# Mutations in a minibinder against a Thermoprotei nucleotidyl transferase domain

The starting design is a 76-residue minibinder that rests its first two helices and nearby loops against a helical patch of its target, a polymerase nucleotidyl transferase domain-containing protein from Thermoprotei. Nothing here is measured: structures and binding effects alike are computational predictions.

Target sequence: MAERIEYFNNWRKYAYEICASLKKVLQDVMVVVFGSVVSGNYVPSLSDIDILIVSDKVGGILWQAKMNLYILSELKSDITPFEFHYSNWKDYEEFYKEFFNPRVEIRC

Starting design: SPRRPLTAYEARDQLEALVDRLGAEPVLDVKVGERLWHEVMARGIERPDELSADEFEEVLRGADPDAARRFRRLRQ

The two are predicted to dock like this:
Amino acid sequence: MAERIEYFNNWRKYAYEICASLKKVLQDVMVVVFGSVVSGNYVPSLSDIDILIVSDKVGGILWQAKMNLYILSELKSDITPFEFHYSNWKDYEEFYKEFFNPRVEIRC
Amino acid sequence: SPRRPLTAYEARDQLEALVDRLGAEPVLDVKVGERLWHEVMARGIERPDELSADEFEEVLRGADPDAARRFRRLRQ
Repeated sequence: MAERIEYFNNWRKYAYEICASLKKVLQDVMVVVFGSVVSGNYVPSLSDIDILIVSDKVGGILWQAKMNLYILSELKSDITPFEFHYSNWKDYEEFYKEFFNPRVEIRC
Repeated sequence: SPRRPLTAYEARDQLEALVDRLGAEPVLDVKVGERLWHEVMARGIERPDELSADEFEEVLRGADPDAARRFRRLRQ
């Protein structure tokens, strides 16, 4: 439980770290944090930290699974409260922007 | 800096090619996919695209027994 609280108290720091790690393999990537952690309306033991990864290199289910494992490996943790979602730039700009509020966009 | 496994696999996804060849997509979601990748790496499988349907089912059973049962049903 102390580890989950660390993630929630420092979610901006971890979001930047995730973005930096992704940039090493995706180059053109943005991370968007949204949902209860941004609004402050969360329960650390129950809530997720929702992360949308925006890149034109996003692939299918197995690609996303592999990328999730890459991110966890970079964080050196098997268990985190992060919930990863993926979008290309077109879908983000035309669709997801309007649904993910409040949000924080992170460009690294 | 730690080794980046994804960089070593930047070429075409061999596990994805296997899943396509075997028609196994219906038994997968992202979480099953994560367990499947972990199982492939834990077993040291370097050429997952070369697995037979039987070998894939055994690996899948290690990752997610329910998904393996669903895959067996698809093969019938």

Binder L15, V19 and L28 gather around target L62, while binder L6 lies against target V25 and K66. From helix 2, V30 meets target I61 and A65, and E34 and W37 cover target A65 and L69. E34 also hydrogen-bonds to target N68, and W37 to the backbone of target L62. All mutations are in the binder.

## D13E

What is your call on D13E: keep, cut, or indifferent? Cut; predicted binding worsens sharply. D13, in helix 1, only grazes target L62 and W63. Glutamate keeps the charge and adds just a methylene, yet the design has no reliable placement on the target. The contacts do not explain so large an effect.

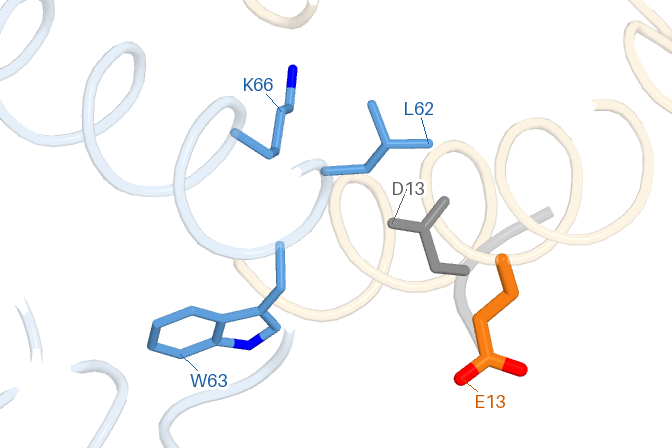
D13E beside target L62, W63 and K66, with the old side chain gray, the new one orange and target residues blue. Only one of the repeated predictions is pictured each time, with dashes for its possible hydrogen bonds; the description keeps to bonds found in a majority of the models.

## E34R

By your best estimate, does E34R strengthen, weaken or preserve binding? It weakens it greatly, by this prediction. E34 lies against target A65, N68 and L69 and hydrogen-bonds to N68. With arginine, no dependable complex emerges, possibly because its side chain cannot accept a hydrogen bond as the carboxylate can.

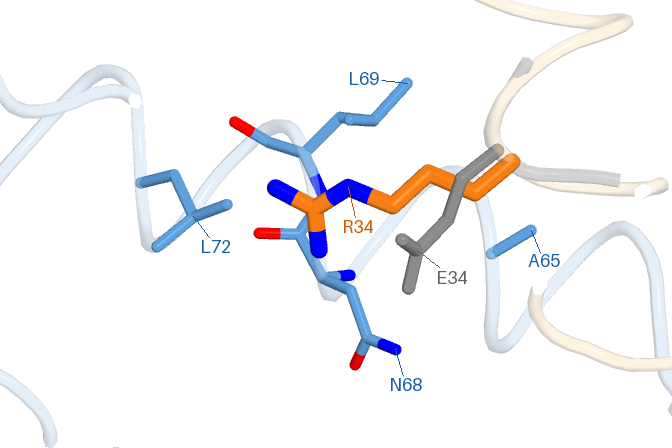
E34R with target A65, N68, L69 and L72.

## D13W

Does D13W give better affinity than the running best has? No, predicted affinity is far poorer. A large aromatic ring might seem a good match for target L62 and W63, which aspartate only skims, but the binding arrangement becomes uncertain. Extra bulk may be unwelcome here.

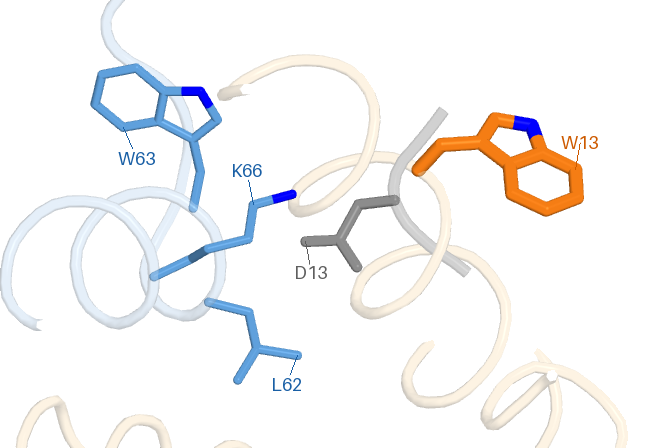
D13W near target L62, W63 and K66.

## L28F and D29E

If the running best acquires L28F and D29E, which way does binding move? Steeply downward, the prediction says. In the loop before helix 2, L28 rests on target L62 and D29 brushes target I61. The new design cannot be placed with confidence. Both side chains grow, so crowding is plausible, but neither mutation is isolated.

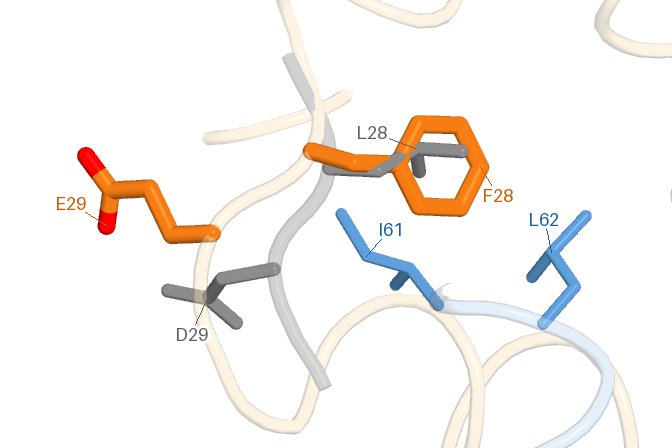
L28F and D29E beside target I61 and L62.

## V19L and M41F

What happens to binding with V19L and M41F? It is predicted to get much weaker. V19 in helix 1 sits against target L62, and M41 in helix 2 just reaches target L69. Both replacements stay hydrophobic, yet no clear binding mode remains, suggesting that shape matters at one or both sites.

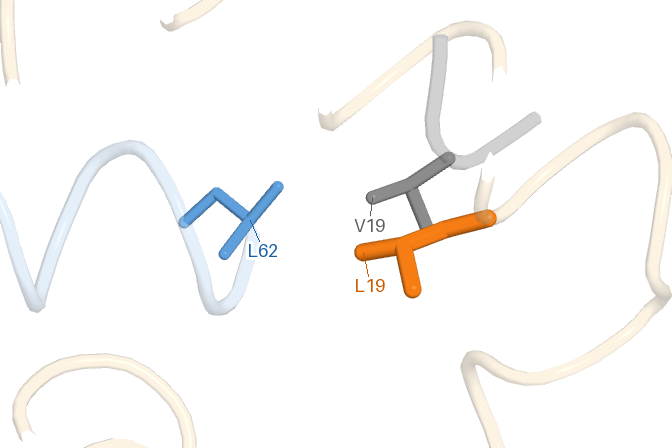
V19L next to target L62.

## P2R and D13P

Keep, cut, or indifferent for P2R with D13P? Cut; modelled binding worsens. P2, in the opening loop, has no lasting target contact, and D13 is marginal to target L62 and W63. The new contacts are uncertain. Proline could disturb helix 1 by removing a backbone hydrogen-bond donor, though P2R may contribute too.

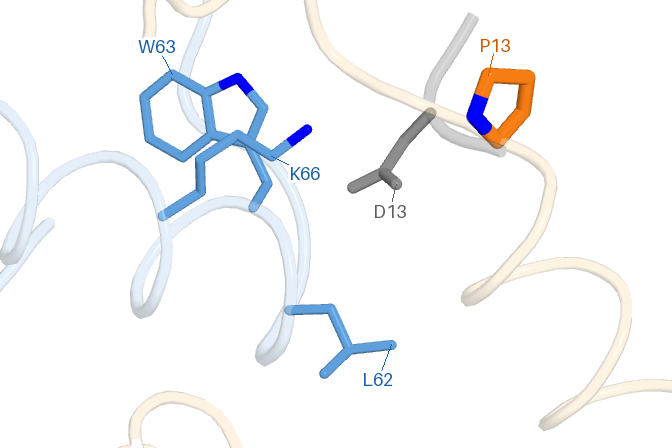
D13P with target L62, W63 and K66.

## L6A and E34L

Would you estimate that L6A with E34L strengthens, weakens or preserves binding? It weakens it severely, as computed, leaving no trustworthy complex. Alanine shortens the loop side chain that meets target V25 and K66, while leucine cannot make E34's hydrogen bond to target N68. Either loss could be responsible.

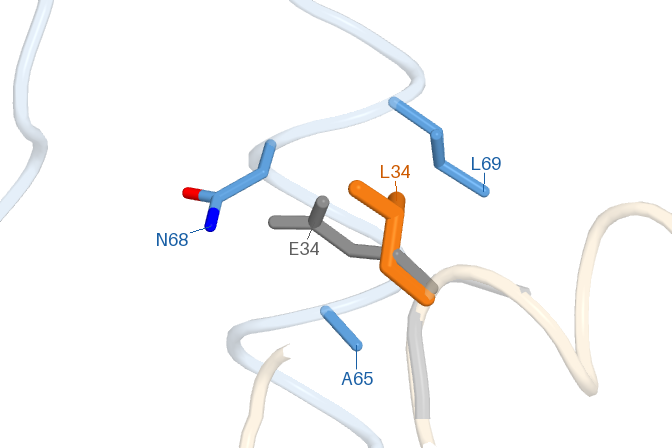
E34L beside target A65, N68 and L69.

## E16R and E34H

Do E16R and E34H improve on the affinity of the running best? No, expected affinity is much poorer, and the binder's position is unresolved. Arginine reverses a helix 1 charge at the edge of target L62. Histidine can hydrogen-bond, but may not reach target N68 as E34 does. Their effects cannot be separated.

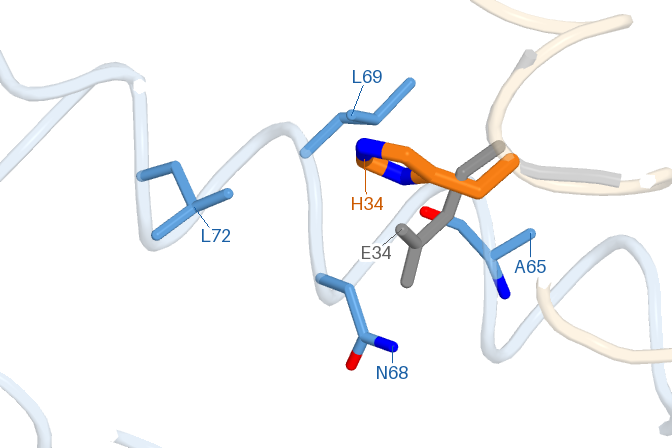
E34H among target A65, N68, L69 and L72.

## G33N and W37I

Suppose the running best gains G33N and W37I: where does binding go? Far downward, by prediction, with no settled arrangement. In helix 2, G33 lightly touches target L62 and A65, so asparagine may lack room. Isoleucine gives up W37's hydrogen bond to the target L62 backbone and offers less surface to target A65, K66 and L69. Either mutation could account for the drop.

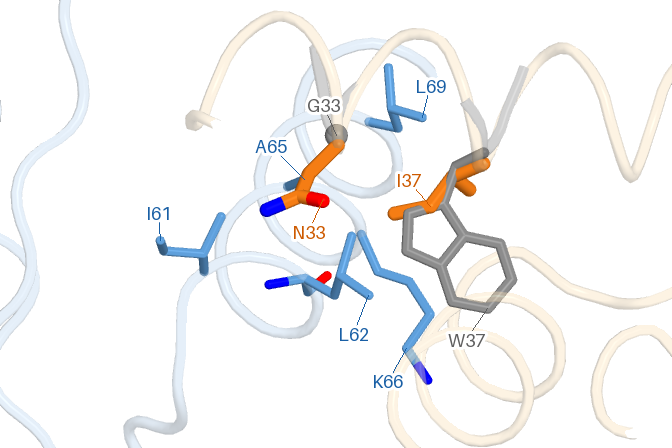
G33N and W37I with target I61, L62, A65, K66 and L69.

## E16M

What happens to binding if we go with E16M? Computed binding gets far weaker. E16 makes only glancing contact with target L62, and although methionine looks a natural partner for leucine, no convincing complex results. That light contact does not account for the loss.

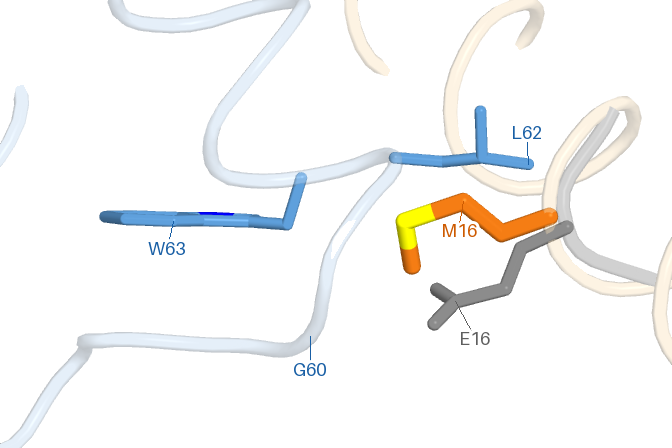
E16M near target G60, L62 and W63.

## T7Y and V30N

Your call on T7Y with V30N: keep, cut, or indifferent? Cut; predicted binding falls heavily, and the placement is unreliable. Loop residue T7 skims target V25, while V30 nestles against target I61 and A65. A polar amide probably suits that nonpolar patch poorly, but the bulky tyrosine may also matter.

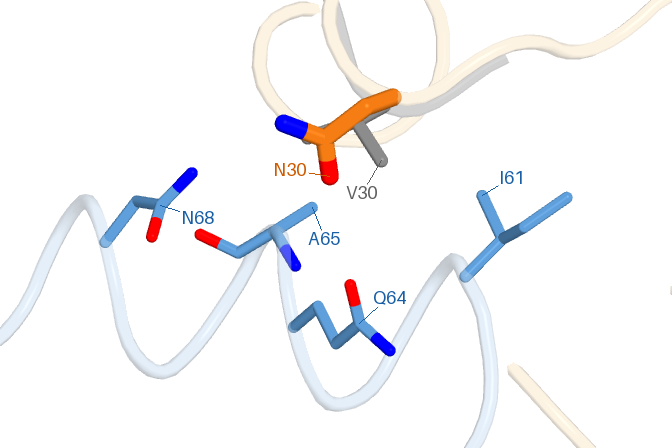
V30N with target I61, Q64, A65 and N68.

## A8L and H38Q

What is your estimate for A8L with H38Q: stronger, weaker or preserved binding? Stronger, by this prediction, and both mutations enter the running best. A8 in helix 1 has no stable target contact, whereas L8 lies against target K66, M67 and Y70 and hydrogen-bonds through its backbone to K66.

In helix 2, Q38 settles onto target L69, which H38 only grazes, and binder R12 gains contact with target W63. Broader coverage of nonpolar surface probably helps, though neither mutation can take sole credit.

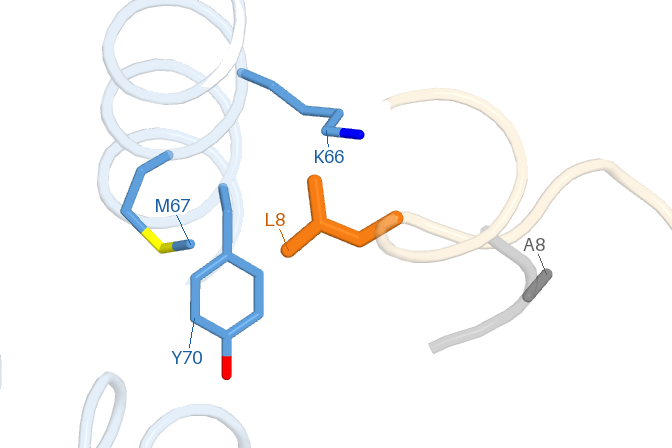
A8L beside target K66, M67 and Y70.

## R12H and F71W

Do R12H and F71W give better affinity than the running best has? No, predicted affinity is about equal, and neither is carried forward. In helix 1, histidine meets target W63 and K66 just as arginine does. Position 71, in helix 4, has no persistent target contact with either ring. The unchanged partners fit the flat result.

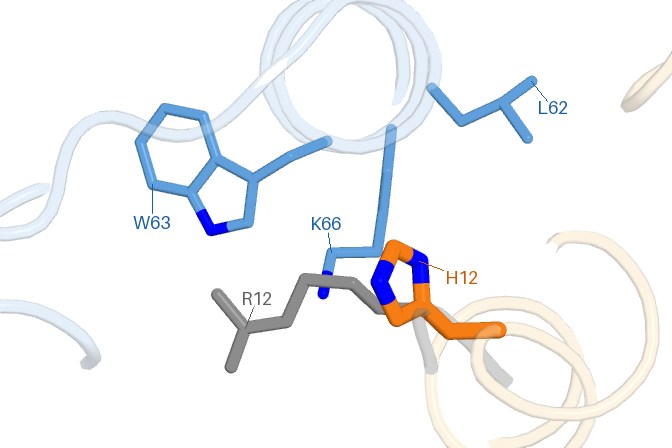
R12H with target L62, W63 and K66.

## R12F and E16M

If the running best takes on R12F and E16M, which direction does binding move? Sharply downward, as modelled, with no credible placement. R12 lies against target W63 and K66, and E16 now rests on target L62. Both charged residues become hydrophobic. E16M alone is damaging in the starting design, so it may be enough to explain this.

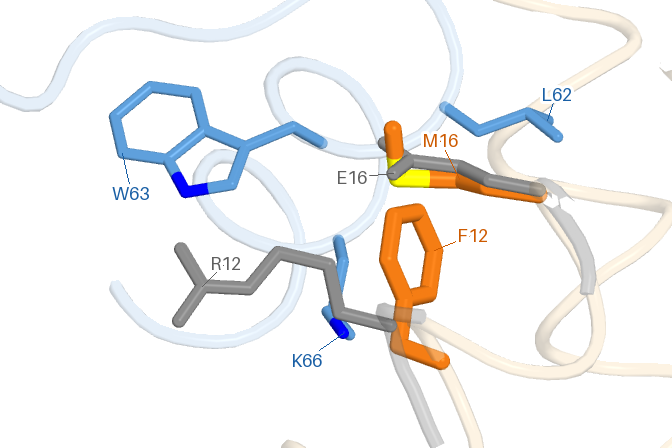
R12F and E16M near target L62, W63 and K66.

## D29Y

What becomes of binding with D29Y? It is expected to get much weaker. D29 hardly touches target I61, yet tyrosine leaves the complex ill-defined, so the contacts explain little. Aspartate just before a helix often caps it, and D29 may steady helix 2 that way.

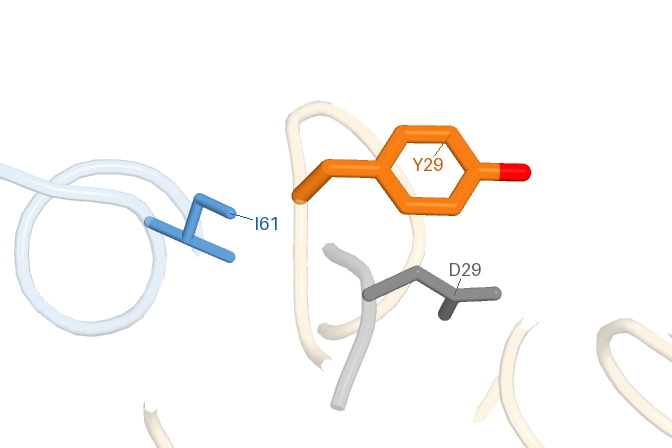
D29Y beside target I61.

## W37I

Keep, cut, or indifferent for W37I alone? Keep; predicted binding improves greatly, and this design becomes the running best. W37 meets target A65 and K66 and hydrogen-bonds to the target L62 backbone. Isoleucine loses that bond but retains A65 and K66 and adds target L69.

Elsewhere, binder L8 gains target L69 and binder Y9 gains target K66. L8 loses its backbone hydrogen bond, and binder L15 and E16 ease off target L62. The compact side chain may let the helices seat better. The contrast with the earlier G33N and W37I design could reflect the absence of G33N, the presence of L8 and Q38, or both.

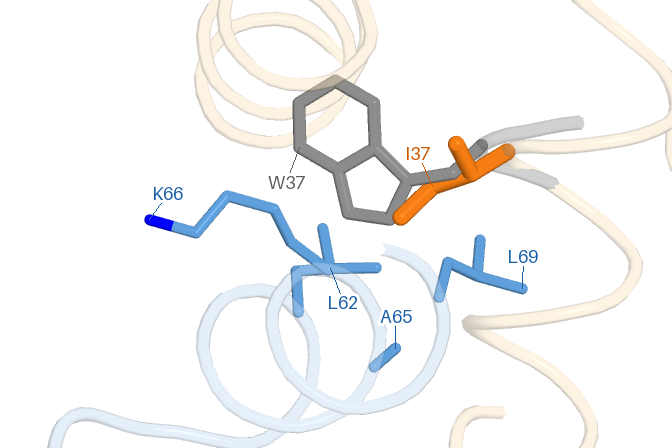
W37I with target L62, A65, K66 and L69.

## D29A and Q38M

Do you expect D29A with Q38M to strengthen, weaken or preserve binding? It weakens it greatly, by the computed estimate. D29 brushes target I61 and Q38 rests on target L69, but their replacements cannot be located reliably. Given the D29Y result, losing aspartate is a reasonable suspect, though this pair does not isolate it.

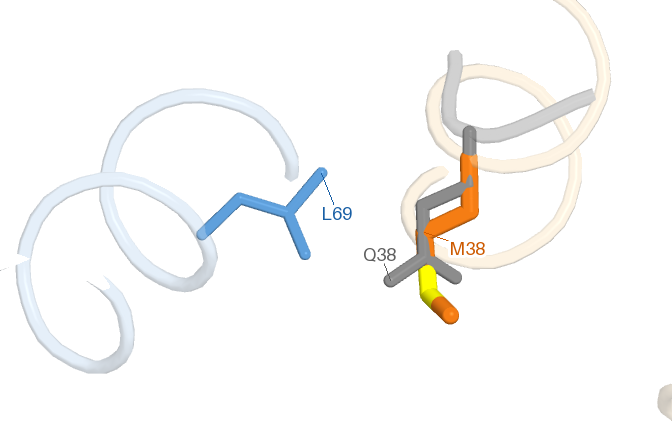
Q38M next to target L69.

## R12H and Q38M

Do R12H and Q38M offer better affinity than the running best? Yes, predicted affinity is better, and both are carried forward. R12 contacts target L62, W63 and K66, holding its positive charge near that lysine. H12 keeps L62 and K66 and, being mostly neutral, probably eases the repulsion.

M38 retains glutamine's contact with target L69 using a more hydrophobic side chain, and binder E16 and V19 regain target L62. Since R12H is flat alongside F71W, the gain may depend on M38 or on having I37 in place.

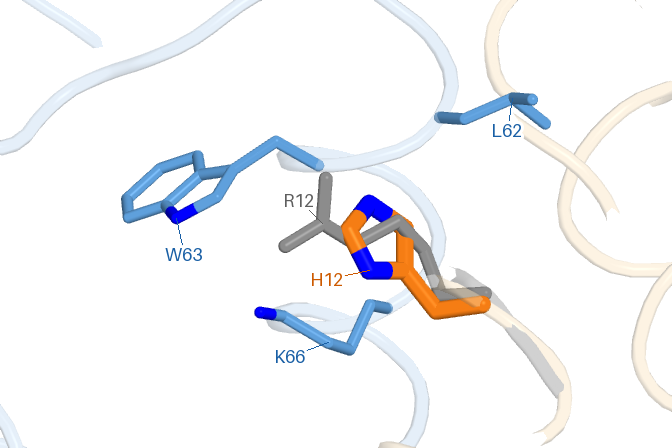
R12H beside target L62, W63 and K66.

## L15S and V30R

Were the running best to acquire L15S and V30R, where would binding move? Downward, by prediction, so neither is kept. Serine in helix 1 grazes target L62 as leucine does. R30 hydrogen-bonds to target Q64 but gives up valine's contacts with target I61 and A65, while binder I37 gains target L62. The new contacts may not repay the lost nonpolar fit, and serine could also destabilize the binder's fold.

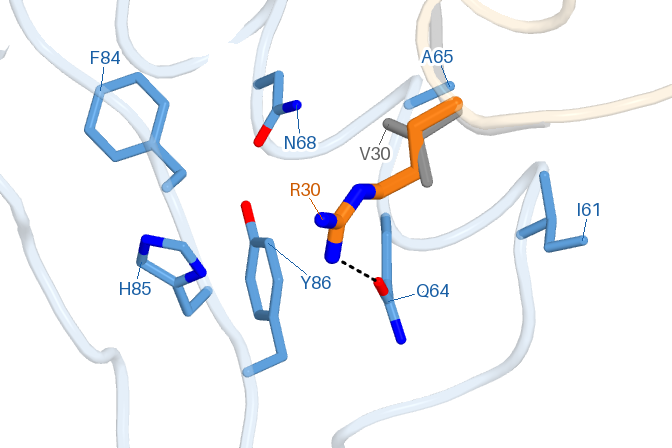
V30R with target I61, Q64, A65 and N68.

## The best design and what the target favors

The best design overall carries A8L, R12H, W37I and H38M relative to the start. It ranks far above the start in predicted binding, and its modelled interface is confident.

Final design: SPRRPLTLYEAHDQLEALVDRLGAEPVLDVKVGERLIMEVMARGIERPDELSADEFEEVLRGADPDAARRFRRLRQ

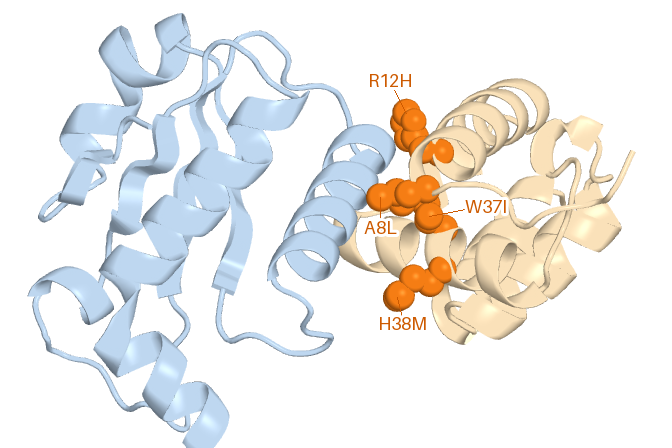
The whole final complex, with the target pale blue, the binder pale orange and side chains that differ from the start as orange spheres.

The predictions favor mostly nonpolar coverage of the target helix from I61 to Y70. Binder V19 and L28 hold target L62, joined by H12 and E16, and a compact hydrophobic V30 fits target I61, Q64 and A65. Medium-sized hydrophobic residues at binder positions 8, 37 and 38 surround target L69, with L8 also reaching target Y70. Target K66 sits among binder L8, Y9, H12 and I37, and appears well suited to such largely uncharged neighbors.

The predictions also favor keeping binder E34, with its hydrogen bond to target N68, and the acidic D13, E16 and D29, although their contacts do not explain their sensitivity. On the less certain evidence of paired mutations, they argue against polar or charged residues at binder position 30 and against added bulk at positions 19, 28 and 33.